Mutating a nanobody against a Meloidogyne ubiquitin-like protein

The target, a ubiquitin-like domain-containing protein from Meloidogyne (possibly just one domain): LLLLKPTARMQMPVLKKHPWIPLAQGIIQVIVKDTYRDSKMAIQMQPNDTILGLKNKIAERNGVSTDTQRLVFRGQQLENNYTLSHYNIVDNTSVDLVMRCQGGEI

The starting nanobody: QVQLVESGGGLVQAGGTLKLSCAASGSISSFDRLAWYRQAPGKQRELVASIYNMGLTVYADSVKGRFTISKDNAENTLYLRMNSLKPEDTAVYYCKASKDYPDDDYDYWGQGTQVTVSS

Predicted structure:
């Protein structure tokens, strides 16, 4: 017999003198799989960041310019102007990094 | 658990052709990406080619125009046709199948098949 109970979520206190709230709980880790070397890097992002923003952070790590990067998720190439949340990229989601190249026949 | 078994490697003269096969013990149509990697002695493993479930293919610059990746979902087999082979293509070739999930990836590797290209 399996019993499922809802758990209380921890609520962050709101500082009344400082109406801003740190967005640390909104930060997600995106796992970028370098398909060339079959290696991984973890990049901290926010869900409303763009794919181009992710490519910029990849370029900071490995020196590959954003123009040559292709990001692939669930078989789809990710377009620069859309957000991570548009693609349902959540915490610990893996995306493939591939180099721009001419494809073979489909 | 899915098992991958490569075959078709061997010794070939430069300029020759080989066709590698990777037979899967289960359905390959469920994977997001199928790929060939290679590793020469003393070197890092590198991608040779990928084929995605929706048909996108990716090739390393060093093999583009010479190698062709393909698959046969009915036979659960991944292929690599290698033309115009060069001594620098000498390596152990591995097939890989992967399916991405948010919390855990499912990656399967074959045992490898040796390709040796003599000048």
């Amino acid at each position: 017999l399996l019993l499922l109970k809802p758990t209380a979520r921890m609520q962050m206190p709101v500082l009344k003198k400082h109406p801003w709230i740190p967005l640390a709980q909104g930060i997600i880790q995106v796992i970028v799989k370098d398909t060339y070397r079959d290696s991984k890097m973890a990049i901290q992002m926010q869900p409303n960041d763009t794919i181009l923003g992710l490519k910029n952070k990849i370029a900071e790590r490995n020196g590959v310019s954003t123009d040559t990067q292709r990001l692939v998720f669930r078989g789809q190439q990710l377009e620069n102007n859309y957000t991570l949340s548009h693609y349902n990229i959540v915490d610990n989601t893996s995306v493939d990094l591939v180099m721009r190249c001419q494809g073979g026949e489909i | 658990q899915v098992q991958l078994v490569e075959s078709g490697g061997g010794l070939v003269q430069a300029g020759g052709t080989l066709k590698l096969s990777c037979a899967a013990s289960g359905s390959i149509s469920s994977f997001d990406r199928l790929a060939w990697y290679r590793q020469a002695p003393g070197k890092q493993r590198e991608l040779v080619a990928s084929i995605y479930n929706m048909g996108l293919t990716v090739y390393a610059d060093s093999v583009k125009g010479r190698f062709t990746i393909s698959k046969d979902n009915a036979e659960n087999t991944l292929y690599l046709r290698m033309n115009s082979l060069k001594p620098e293509d000498t390596a152990v070739y591995y097939c890989k199948a992967s399916k991405d999930y948010p919390d855990d990836d499912y990656d399967y590797w074959g045992q490898g098949t040796q390709v040796t290209v003599s000048s």

The site spans target strand residues, including Lys33, Asp38, Val72, Ser94 and Asp96, and loops around Tyr36, Arg74 and Asn92. Numbering is sequential along each chain, with no antibody scheme. All structures and binding outcomes are computed estimates, not measurements. Each design mutates the baseline, the best nanobody so far, initially the starting one.

Q: What does Met54→Gly do in CDR2?

A: The model finds binding about as likely, so the baseline stays. Methionine only grazes target Gly75, and glycine has no stable contact. The pose shifts, and binder Asp100 loses its salt bridge to target Lys33.

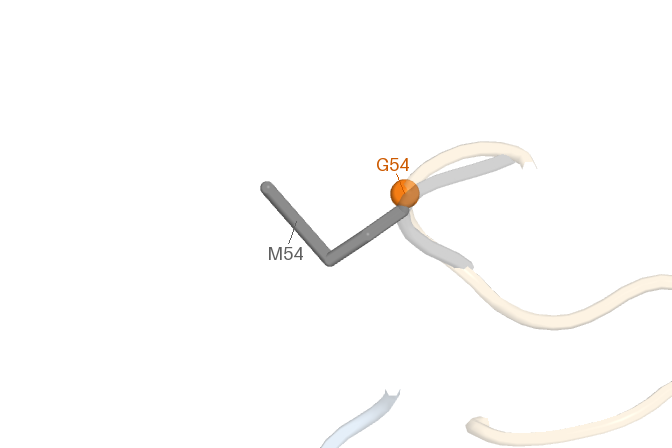
Met54→Gly, with the old binder overlaid on the new pose and no target residue near enough to draw; close-ups show old side chains gray, new ones orange and target residues blue. Here and below, any dashes link polar atoms that lie close in one sampled model; the text goes by what most predictions agree on, which may be fewer bonds.

Q: How does Tyr52→Leu in CDR2 fare?

A: It is far less likely to bind, by the model, and is dropped. Tyrosine rests against target Val72 and hydrogen-bonds to target Asp96. Leucine yields no reliable pose, perhaps because it has neither ring nor hydroxyl.

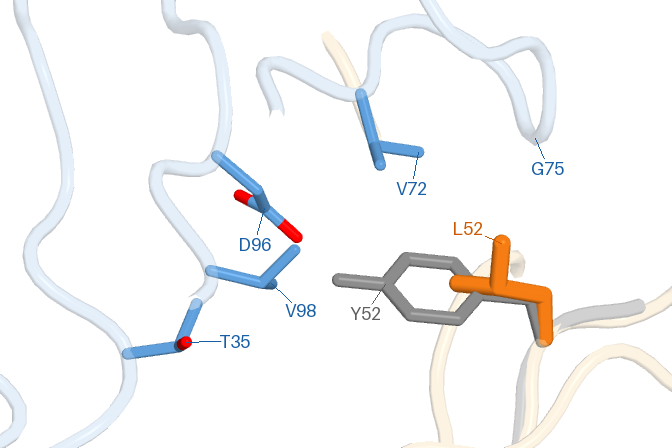
Tyr52→Leu overlaid on the earlier pose, near target Val72 and Asp96.

Q: What about Val58→Ile/Tyr59→Arg, both in CDR2?

A: Predicted binding is about level, and neither is kept. Isoleucine retains valine's hydrophobic contact with target Val98 but loses target Cys101. Arginine finds no lasting partner where tyrosine only brushed the target. Binder Tyr101 gains contact with target Thr93.

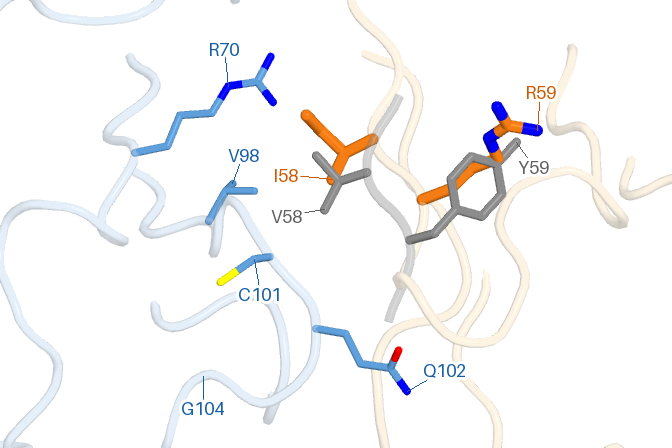
Val58→Ile/Tyr59→Arg beside target Val98, Cys101 and Gly104.

Q: What follows from Arg33→Tyr/Asp100→Gln, in CDR1 and CDR3?

A: The modelled chance of binding hardly moves, so the baseline holds. In a shifted pose, tyrosine keeps arginine's contact with target Thr35 but loses the salt bridge to target Asp96. Glutamine gives up aspartate's bridge to target Lys33, escapes repulsion from Asp96, and hydrogen-bonds to it and to the target backbone at Val72 and Arg74. Gains and losses may cancel.

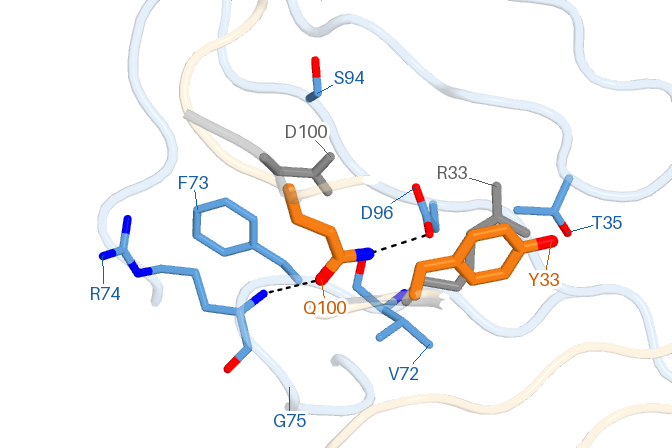
Arg33→Tyr/Asp100→Gln with target Thr35, Val72, Arg74 and Asp96.

Q: And Met54→Gly/Asp100→Gln, in CDR2 and CDR3?

A: This design is more likely to bind, by the model, and becomes the baseline. The pose shifts, with Gly54 making no stable contact. Gln100 again replaces charge repulsion with hydrogen bonds to target Asp96 and the Val72 and Arg74 backbone, and also lies against target Phe73. Binder Asp107 takes over Asp105's bridge to target Lys33. Glycine alone was neutral, which points toward glutamine, but only the pair is shown to help.

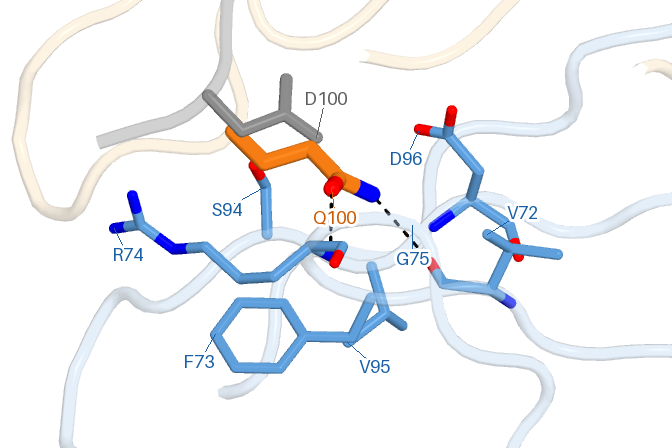
Asp100→Gln among target Val72, Phe73, Arg74 and Asp96.

Q: What does Tyr59→Trp do in CDR2?

A: It leaves binding about equally likely in the model and is set aside. Tyrosine has no firm contact here. Tryptophan touches target Gly104 and forms a backbone hydrogen bond with target Gln102, but these contacts on the target's tail apparently add little.

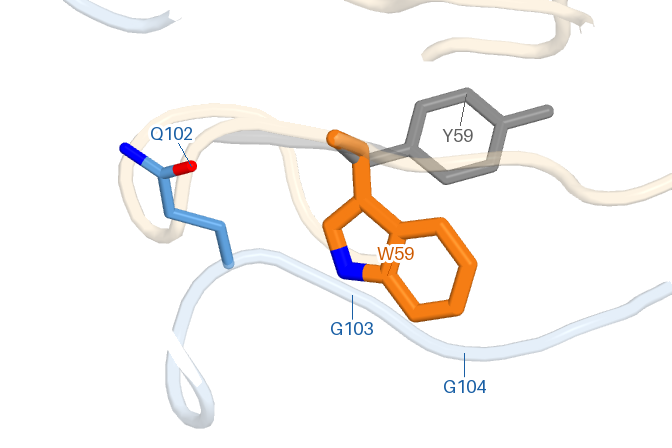
Tyr59→Trp near target Gln102 and Gly104, with the old binder overlaid on the new pose.

Q: How does Ser98→Trp in CDR3 fare?

A: Binding becomes much less likely by prediction, so serine stays. It only skims target Lys33, yet tryptophan gives no trustworthy pose. There may be no room for a large ring.

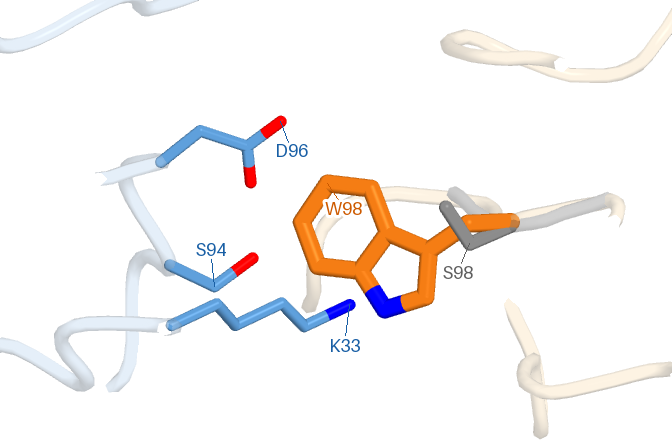
Ser98→Trp overlaid on the earlier pose, near target Lys33, Ser94 and Asp96.

Q: What happens with Tyr52→Glu in CDR2?

A: The model makes binding far less likely, and the mutation is discarded. Tyrosine lies against target Val72, Gly75 and Asp96, hydrogen-bonding to the last. Glutamate, like leucine, gives no dependable pose. Both lack the ring and hydroxyl, and glutamate may also repel Asp96.

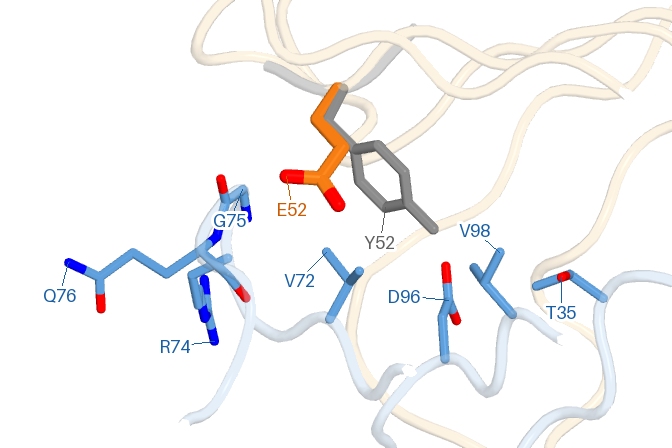
Tyr52→Glu overlaid on the earlier pose, near target Val72, Gly75 and Asp96.

Q: What comes of Asp104→Ser in CDR3?

A: Binding is predicted to be more likely, making this the baseline. Aspartate has no regular partner, whereas serine makes a backbone-mediated hydrogen bond with target Lys40. Binder Gln100 adds backbone hydrogen bonds with target Ser94, and binder Tyr101 reaches target Val90. A small, uncharged residue may let the loop settle closer.

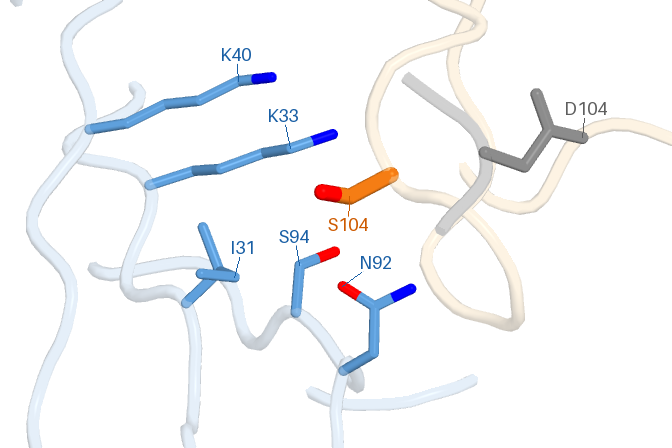
Asp104→Ser with target Lys40, Asn92 and Ser94.

Q: How about Gln100→His in CDR3?

A: It is less likely to bind, by the model, so glutamine remains. Histidine merely rests on target Ser94, losing the hydrogen bonds to target Val72, Arg74, Ser94 and Asp96. The pose shifts, and binder Tyr101 and Ser104 lose contacts too. A rigid ring probably cannot reach the flexible amide's partners.

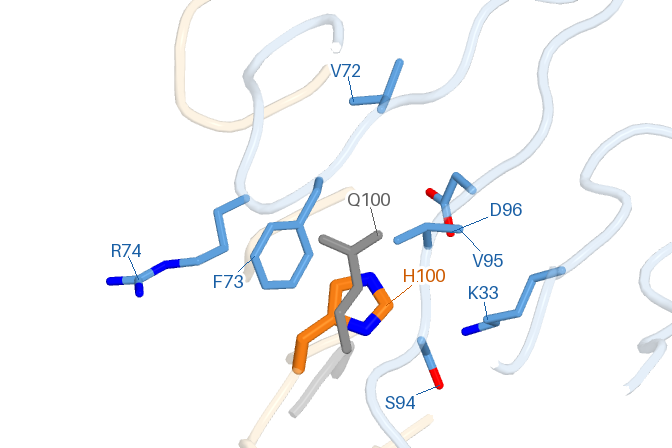
Gln100→His among target Phe73, Arg74, Ser94 and Asp96.

Q: What does Asp32→Asn/Tyr101→His do, in CDR1 and CDR3?

A: The pair lowers the computed likelihood of binding and is dropped. Asparagine loses aspartate's faint touch on target Arg74, and the smaller histidine loses tyrosine's packing against target Val90, Asn92 and Thr93. Binder Gln100 also sheds some hydrogen bonds. Either mutation could be responsible.

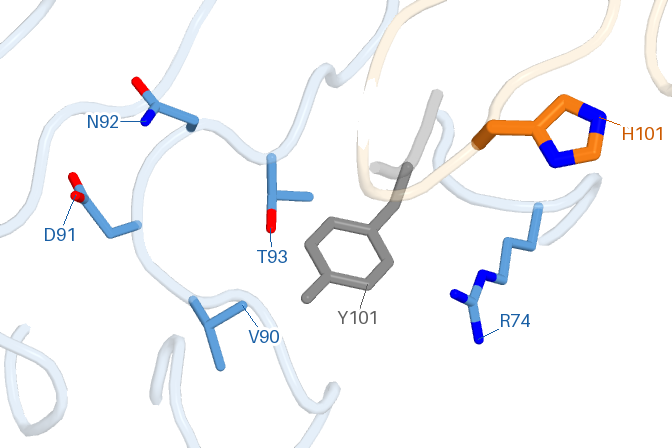
Tyr101→His beside target Val90, Asn92 and Thr93.

Q: What is the effect of Asp103→Gly in CDR3?

A: The design is far more likely to bind, by the model, and becomes the baseline. Aspartate hardly reaches target Asn92, while glycine makes a backbone-mediated hydrogen bond with target Thr93. In the shifted pose, binder Asp32 meets target Arg74, and binder Gln100 rearranges its bonds to target Ser94 while releasing Val72. Glycine's flexibility, or the removal of charge near target Asp91, may improve the loop's fit.

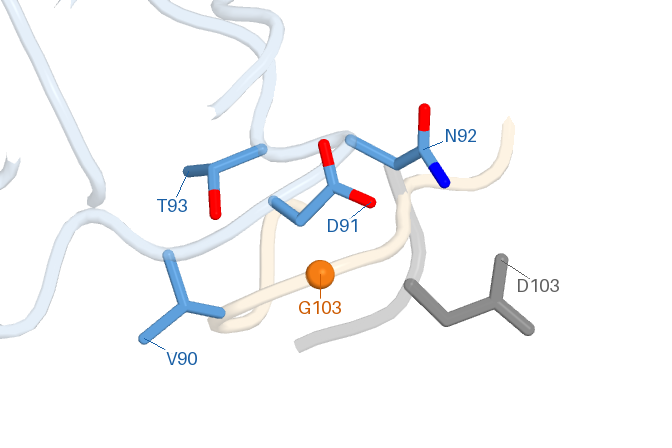
Asp103→Gly near target Asp91, Asn92 and Thr93, with the old binder overlaid on the new pose.

Q: What about Asp105→Gly/Asp107→Glu, both in CDR3?

A: Predicted binding is much less likely, and neither is kept. Both aspartates form salt bridges with target Lys33, and neither replacement does. Glycine also abandons target Ser94, while glutamate stays near the like-charged target Asp38. Binder Asp32 and Pro102 lose packing as well. The mutations' separate shares are unknown.

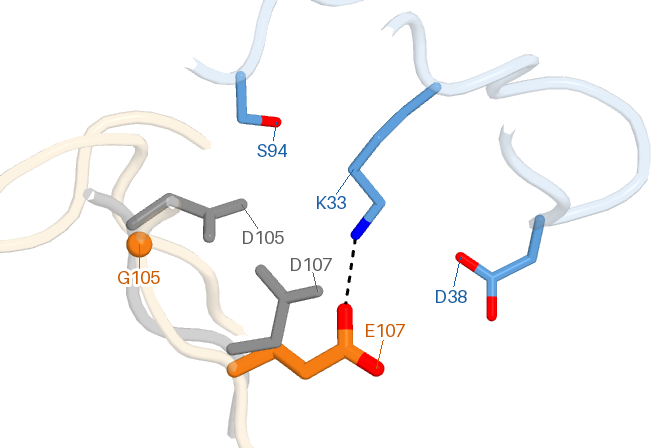
Asp105→Gly/Asp107→Glu with target Lys33, Asp38 and Ser94.

Q: How does Asp32→Gln in CDR1 fare?

A: By the model, it is far less likely to bind, so aspartate stays. Both residues lie against target Arg74, and binder Gln100 loses a hydrogen bond to target Ser94. These contacts hardly explain so large a fall, though a negative charge may matter beside the arginine.

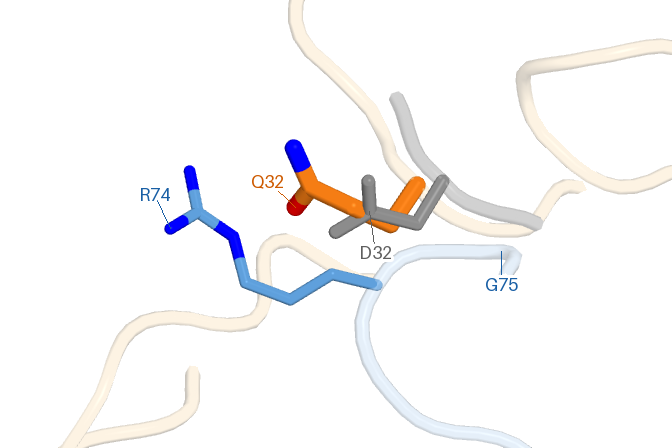
Asp32→Gln beside target Arg74 and Gly75.

Q: And Ser104→Thr in CDR3?

A: The model sees binding as roughly equally likely, and the baseline stands. Serine brushes target Asn92 and Thr93, threonine only Asn92. So loose a spot seems to tolerate the extra methyl group.

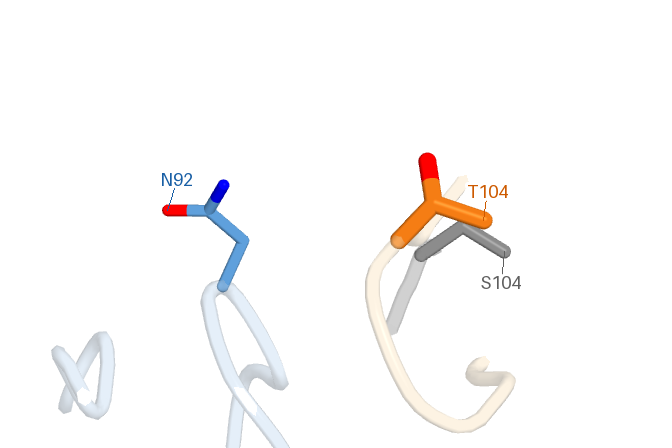
Ser104→Thr beside target Asn92.

Q: What does Gln100→Arg do in CDR3?

A: It sharply cuts the modelled likelihood of binding and is discarded. Glutamine sits against target Phe73 and hydrogen-bonds to target Ser94, Asp96 and the Arg74 backbone. Arginine yields no reliable pose. Although its charge complements Asp96, it may be too long, and its side chain cannot accept hydrogen bonds.

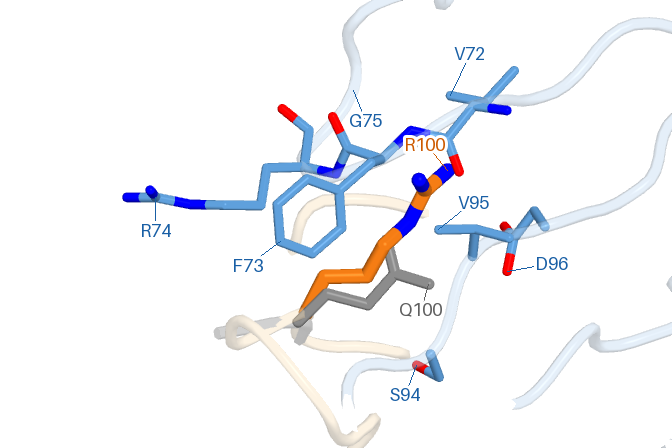
Gln100→Arg overlaid on the earlier pose, near target Phe73, Ser94 and Asp96.

Q: What happens with Gln100→Trp in CDR3?

A: Binding is far less likely in the model, so glutamine is retained. No credible pose emerges. The bulky ring probably cannot fit among target Phe73, Ser94 and Asp96 or reproduce the amide's hydrogen bonds.

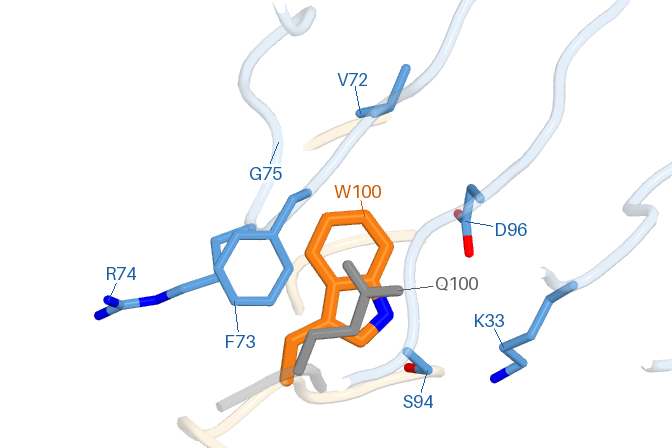
Gln100→Trp overlaid on the earlier pose, near target Phe73, Ser94 and Asp96.

Q: What comes of Asp105→Arg in CDR3?

A: The computed chance of binding is about the same, and the baseline stays. Arginine keeps aspartate's packing and hydrogen bond with target Ser94. It faces a like charge at target Lys33 but bridges to target Asp96, which may offset the lost salt bridge.

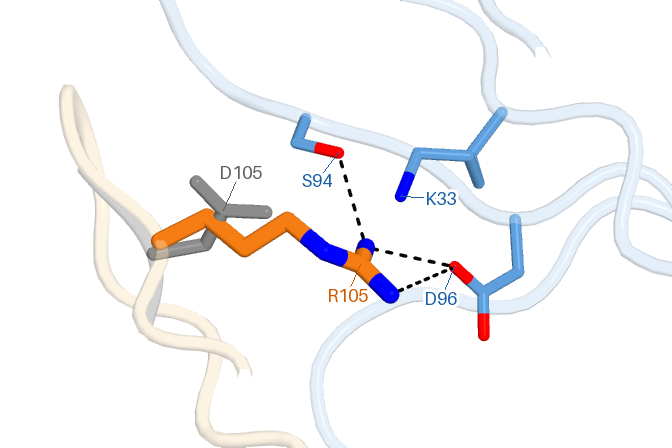
Asp105→Arg with target Lys33, Ser94 and Asp96.

The best design overall carries Met54→Gly/Asp100→Gln/Asp103→Gly/Asp104→Ser. It has a confidently predicted interface and is far more likely to bind than the start, by the model.

Its sequence: QVQLVESGGGLVQAGGTLKLSCAASGSISSFDRLAWYRQAPGKQRELVASIYNGGLTVYADSVKGRFTISKDNAENTLYLRMNSLKPEDTAVYYCKASKQYPGSDYDYWGQGTQVTVSS

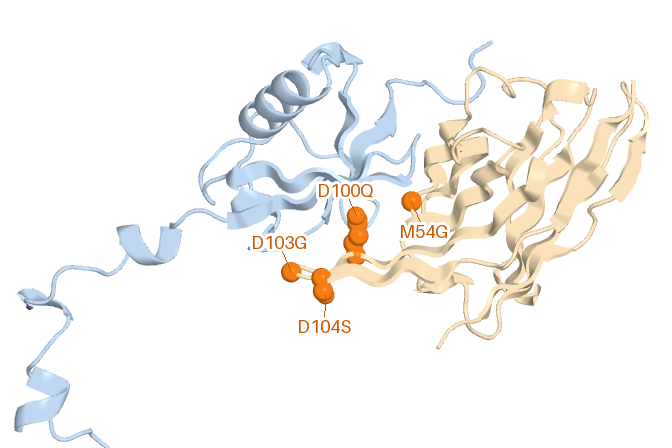
The final complex, with the target pale blue, the binder pale orange and mutated side chains as orange spheres.

For this target, the predictions favor binder Tyr52 against target Val72 and Asp96, and a neutral amide at binder position 100 bonding to target Ser94, Asp96 and the Arg74 backbone. They favor glycine at binder position 103, a small polar residue at 104, and binder Asp32 beside target Arg74. Binder Asp105 and Asp107 pair with target Lys33, though position 105 also accepts arginine. Framework residues Tyr37, Leu47 and Trp109, never varied, cover target Thr35, Tyr36 and Asp38.

The predictions disfavor replacing binder Tyr52 or Asp32, putting bulk at binder position 98, placing rings or charges at 100, and changing both aspartates at 105 and 107 together. The mutations tried at binder positions 58 and 59 make little predicted difference.